# Fitting a nanobody to a bacterial CoA-binding protein

How does a binder cover greasy side chains when charged and polar groups lie right beside them? Hydrocarbon benefits from leaving water, while a buried charge needs a partner. This site on a bacterial CoA-binding domain-containing protein, built mostly from helices and loops, presents both kinds of chemistry.

Target sequence: MTKQKKRESRMKHWQNPNDAELSELLRSAKTIAVVGCSPKPERTSHQITAFLLGRGYHVIPVHPKADMILGQKAYPSLTDIPESVDIVNVFLRPELTPPIAKTSVAIGAGALWLQQGIINEEAWHIATVGGQTCIMDLCIAVMQRTLLH

Starting nanobody (VHH): QVQLVESGGGLVQAGGSLRLSCAASGRTRYMFYMGWYRQAPGKQRELVAAINFLGITRYGDFVKGRFTISRGNAKNTVYLQMNSLSVEDTAVYYCAADESMDADFDAFLRGRAGYWGQGTQVTVSS

The two are predicted to dock like this:
């Protein structure tokens, strides 16, 4: 079946949602988990968390040891979060992202968003097969500023 | 291959103004940090101005409010508006940028950048 093979071939090629789809995702999302959120103010993941808080999102830091980041209770893993998550935003090395994608699907998060510079085809496949919107290699803060003014 | 291309340099009289521009070319990710450094003959390269992906700016102490850095919305272009120029501002001005998520602003302010331009000469005559 050429139609089925064409869809399977498209699933082998990573493609981000377009601007309209990203805009809708960012406008409708309320809760964002930030995996690899640093407690250090100079780090990009900390600064992006602060930005998202200032834009009105409920931001949940995920960090293996910190209890509190930017006044928000932090959790050691996604599975420890006691509420729904709309976007899982990831600031980890690419090789660490497939387990995060699996957990993101398992907790029923709306989307998986790997930050700019983070690309992993296995993580993308896991999220996509699990029915999850997946973004890679885009900065969520830049897109939020650009698309939603 | 990313290249940073500066423009807008030249000769200007003391008290005058210049506007420098820098654009990243090639297939590039969004630059988290962009900025300007300068180097006069016989001196070390020094920070003039920097801006991060959130629009936060920093300036070298010698700027004293005379220069303004800005960048295009969601673009890898950066500008430096230089007003009230003096002979001491004569230097080669370099564009610098970094797309790395691992970089921090303090490291960029200390001169750690992934990309550097070729420089544009600014000459201020009395």

All structures here, and all verdicts on whether a mutation helps, hurts or changes nothing, are computed rather than measured. Residues are numbered sequentially along each chain, without an antibody numbering scheme. Each candidate is made from the best design so far and compared with it.

## D106E

This CDR3 mutation is predicted to be harmless, with no gain to keep. The binder's Asp106 only grazes the target's Glu42, and the longer glutamate, carrying the same charge, finds no lasting partner.

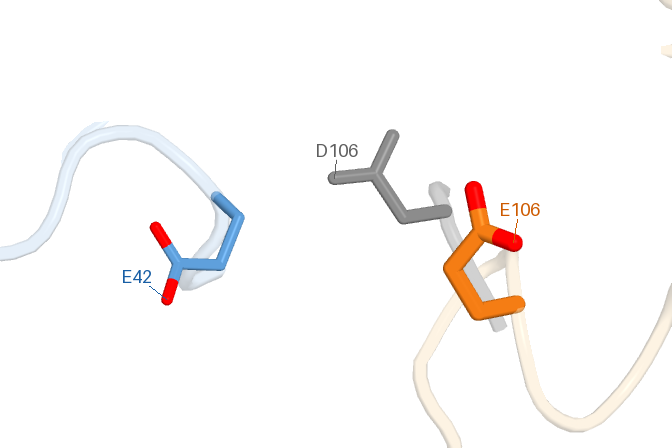
D106E beside target Glu42, with the old side chain in gray, the new one in orange and the target in blue. In every panel, a dashed line is a polar contact in that particular model; the text goes by what most predictions agree on, which may be fewer bonds.

## F53S

Predicted binding is far weaker with serine at this CDR2 position. The binder's Phe53 rests against target Thr44, Ile48 and Cys139 and makes a backbone hydrogen bond to Arg145. The mutant cannot be placed reliably on the target, which suggests that the large hydrophobic ring is an anchor.

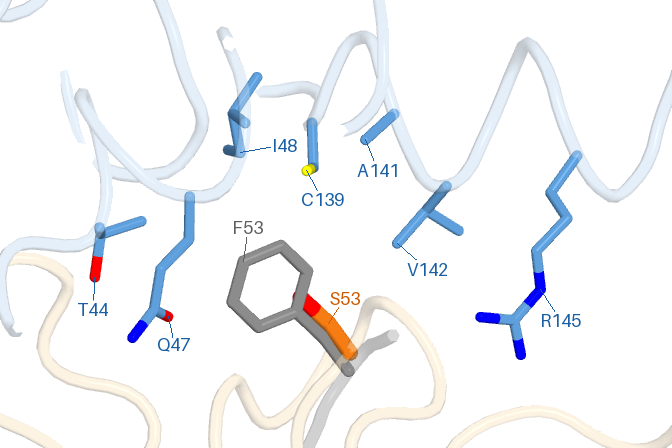
F53S among target Thr44, Ile48, Cys139, Val142 and Arg145.

## D102T

The candidate ranks about the same and is set aside. Asp102 in CDR3 lies at the fringe of target Arg43, and threonine makes no stable contact. Although the original charges are opposite, their attraction seems to contribute little.

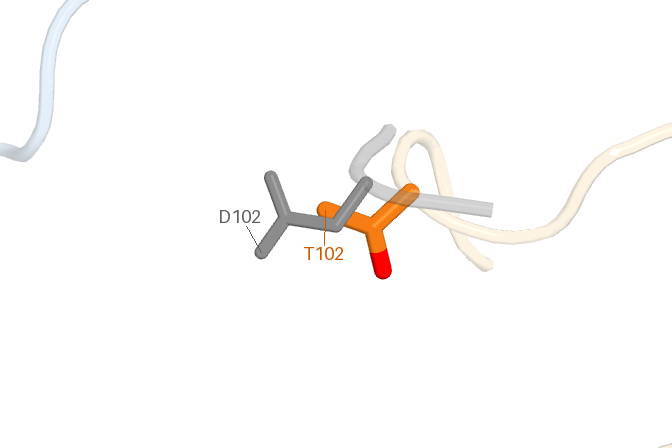
D102T, with no target residue near enough to draw.

## Y33V

Valine is predicted to be tolerated here in CDR1, so the starting design stays. The binder's Tyr33 skims target Glu42, Thr44 and Gln47. The smaller side chain gives up these light contacts at no apparent cost.

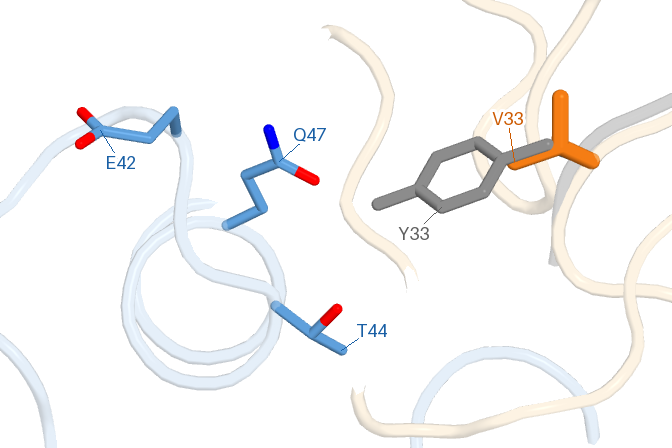
Y33V with target Glu42, Thr44 and Gln47.

## F32Y

Adding a hydroxyl to this CDR1 ring leaves predicted affinity about level. Phe32 lies against target Gln116 and Cys139, whereas tyrosine meets Thr44 and Gln116 and hydrogen bonds to Gln115. Meanwhile, the binder's Met101 loses its packing against target Thr44. Gains and losses may cancel, and the mutation is not kept.

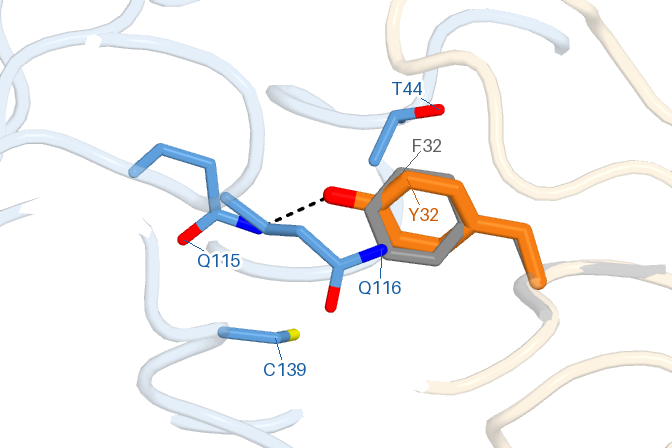
F32Y near target Thr44, Gln115, Gln116 and Cys139.

## F32L

With leucine at the same position, predicted binding is stronger. Leucine only brushes target Gln116 and Cys139, but other binder residues gain contacts: Phe53 with target Ala141 and Val142, and Met101 with target Ile48. Removing the rigid ring may let these hydrophobic neighbors settle more closely. F32L is carried forward.

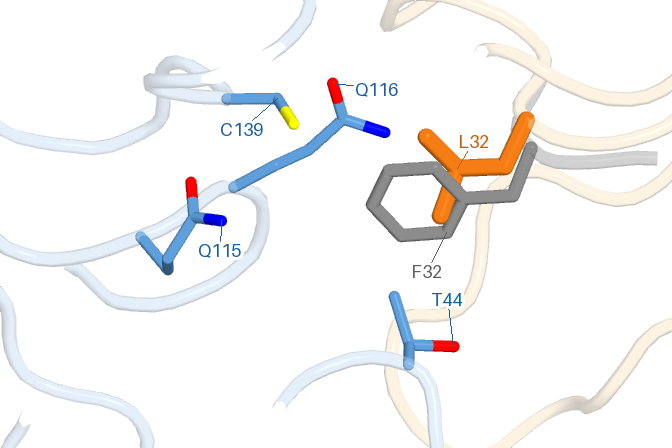
F32L near target Thr44, Gln115, Gln116 and Cys139.

## Y33Q

This mutation is predicted to be harmless, and the best design so far is unchanged. With Leu32 next door, the binder's Tyr33 hydrogen bonds to target Thr44. Glutamine holds no persistent contact, so that bond appears dispensable.

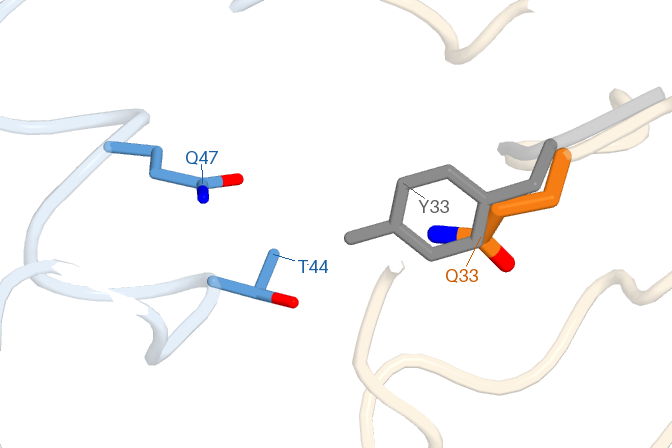
Y33Q alongside target Thr44 and Gln47.

## R29S

Predicted affinity decreases when this CDR1 arginine becomes serine. Arg29 lies along the target's loop residues Gln116, Gly117 and Asp137, forming a salt bridge with the aspartate. Serine hardly reaches Asp137, and losing both length and charge probably accounts for the drop.

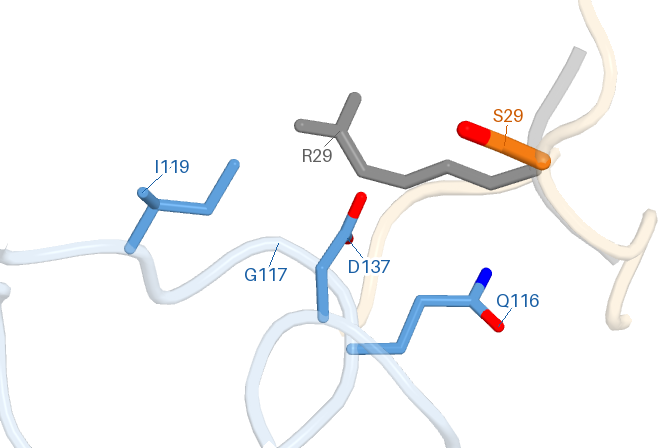
R29S facing target Gln116, Gly117, Ile119 and Asp137.

## L54Q

Glutamine at this CDR2 position ranks worse. Like Leu54, it contacts target Phe51, but the backbone hydrogen bond to target Arg145 disappears. The binder's Phe53 also loses target Thr44 and Val142, while it and binder Tyr33 pick up target Gln47. A polar amide may suit Phe51 less well than leucine does, unsettling the loop.

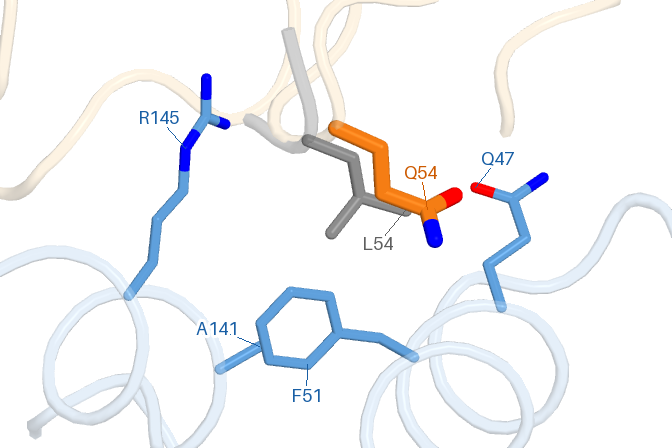
L54Q with target Gln47, Phe51, Ala141 and Arg145.

## G55L

Giving this CDR2 glycine a leucine side chain is predicted to be advantageous. Gly55 scarcely meets target Arg145, whereas leucine sits against it. Arginine has a hydrocarbon stem beneath its charged tip, which plausibly offers leucine a surface to cover. The best design so far becomes F32L+G55L.

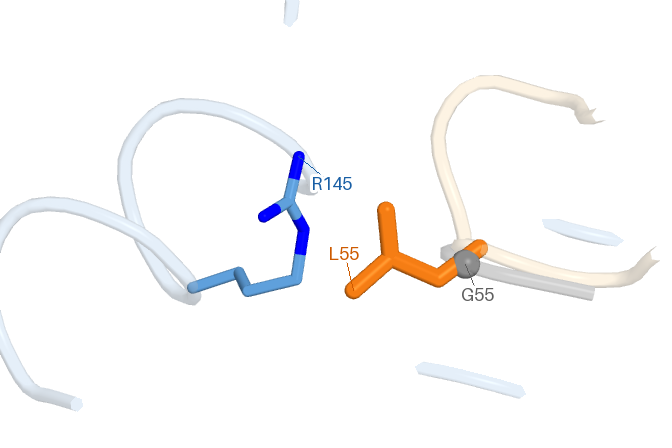
G55L next to target Arg145.

## D104T

Predicted affinity increases with this CDR3 mutation. Asp104 makes only glancing contact with target Glu42 and Arg43, while threonine nestles against Glu42. A neutral side chain can probably approach that glutamate without the repulsion an aspartate feels. D104T joins the retained mutations.

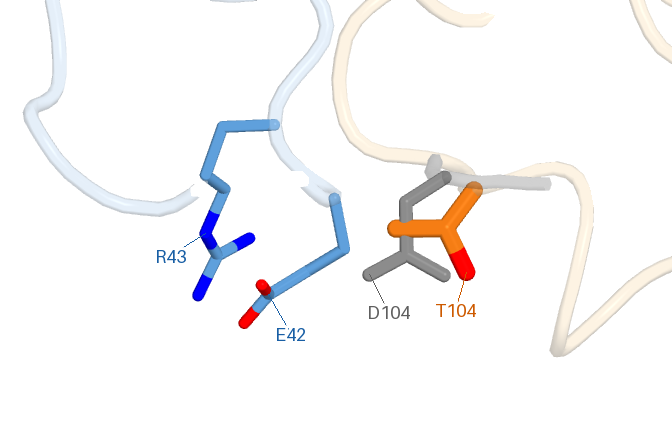
D104T beside target Glu42 and Arg43.

## Y33N

Asparagine is predicted to be very damaging. The binder's Tyr33 now touches target Thr44 only lightly, and its replacement has no consistent partner. Elsewhere, binder Arg29 loses packing against target Gly117 and Asp137. Binder Tyr30 trades its backbone hydrogen bond to target Gln116 for contacts with Met143 and Thr146, and binder Arg71 comes close to the like-charged target Arg145.

CDR1 appears to shift, but the contacts at position 33 do not explain why. Valine and glutamine also remove the ring and are tolerated, albeit in earlier designs.

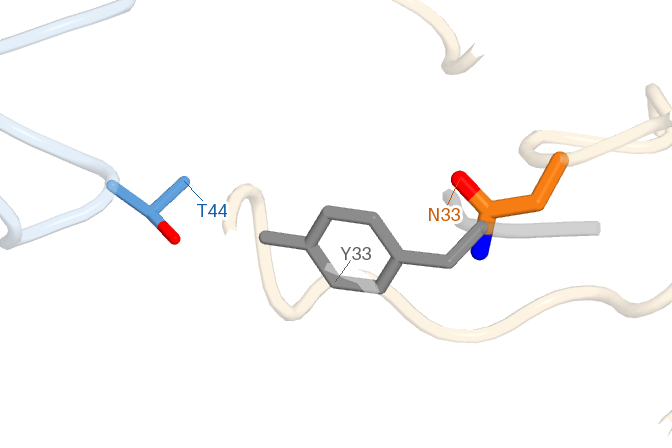
Y33N near target Thr44.

## R29Y

This candidate ranks far worse. Tyrosine still lies against target Gln116 and Asp137, but lacks Arg29's salt bridge and its contact with target Gly117. The binder's Met101 also exchanges target Ile48 and Cys139 for Phe91. Together with the serine result, this suggests that bulk cannot stand in for a well-placed positive charge.

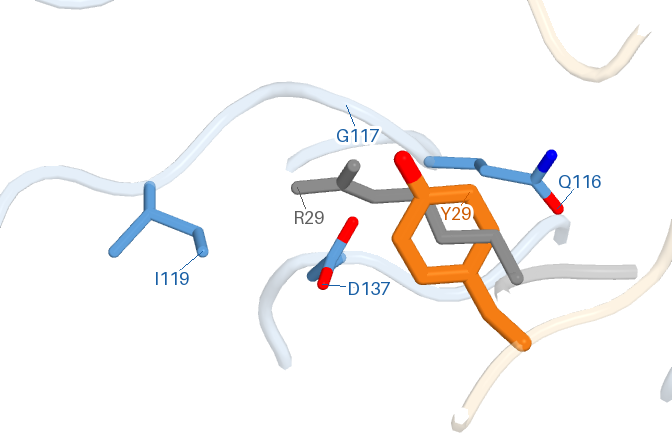
R29Y facing target Gln116, Gly117, Ile119 and Asp137.

## F53P

Proline makes predicted binding much weaker. The backbone hydrogen bond to target Arg145 survives, but the ring's contacts with Thr44, Ile48, Cys139 and Val142 vanish. Binder Met101 also loses packing against target Thr44, Ile48 and Gln116, though it gains Ile118. As with serine, lost hydrophobic contact is the likely cause, perhaps compounded by proline's rigidity.

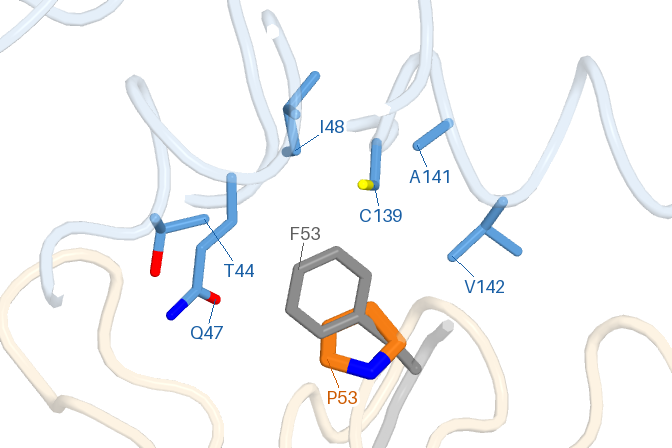
F53P among target Thr44, Ile48, Cys139 and Val142.

## F53W

The larger aromatic is predicted to be harmful. Tryptophan keeps the backbone bond to target Arg145 and the contact with Ile48, but swaps Thr44, Cys139 and Val142 for Gln47, Phe51 and Ala141. Binder Leu55 also loses its hold on Arg145. The double ring seems too big to sit where phenylalanine does.

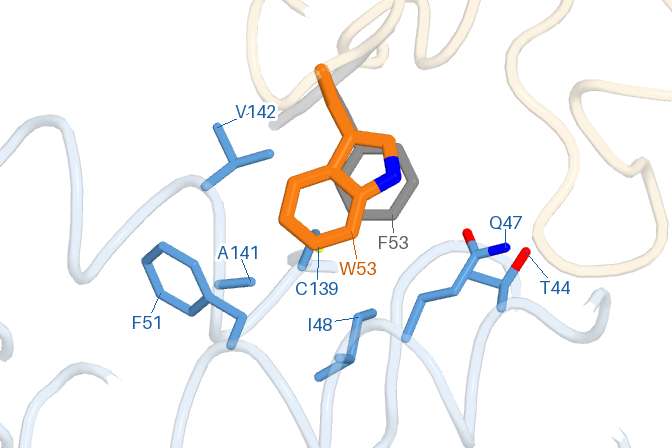
F53W among target Thr44, Gln47, Ile48, Phe51, Cys139, Ala141 and Val142.

## F32L+G55L+D104T

The best design overall carries these three mutations and ranks far better than the starting nanobody, with a confidently predicted interface.

Final sequence: QVQLVESGGGLVQAGGSLRLSCAASGRTRYMLYMGWYRQAPGKQRELVAAINFLLITRYGDFVKGRFTISRGNAKNTVYLQMNSLSVEDTAVYYCAADESMDATFDAFLRGRAGYWGQGTQVTVSS

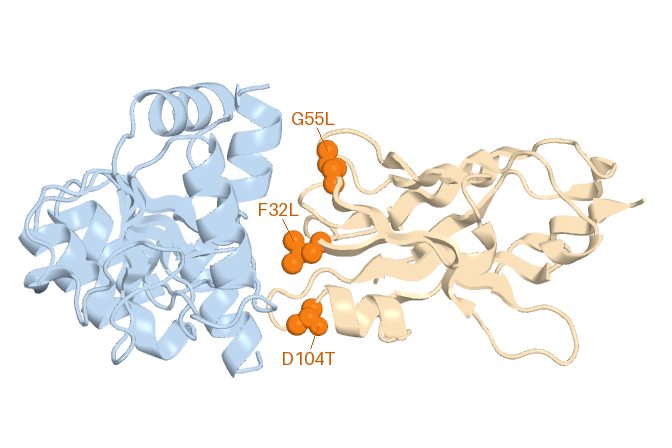
The final complex, with the target in pale blue, the binder in pale orange and the F32L+G55L+D104T side chains as orange spheres.

## What this target wants from a binder

The predictions favor a hydrophobic center with well-matched polar contacts around it. The binder's Phe53 and Met101 share target Thr44, Ile48 and Cys139, while binder Leu54 and Leu55 cover target Phe51 and Arg145, respectively. Binder Arg29 supplies a long, positive side chain for target Asp137. Binder Tyr30 and Glu99 add backbone hydrogen bonds to target Gln116, although they, like Met101, are untested by mutation.

Around that center, the models prefer leucine to an aromatic ring at binder position 32, and neutral threonine to aspartate at 104, beside target Glu42. Positions 102 and 106 accept the substitutions tried. The changes to avoid are shrinking or enlarging Phe53, removing the charge of Arg29, putting polar glutamine at 54 and placing asparagine at 33.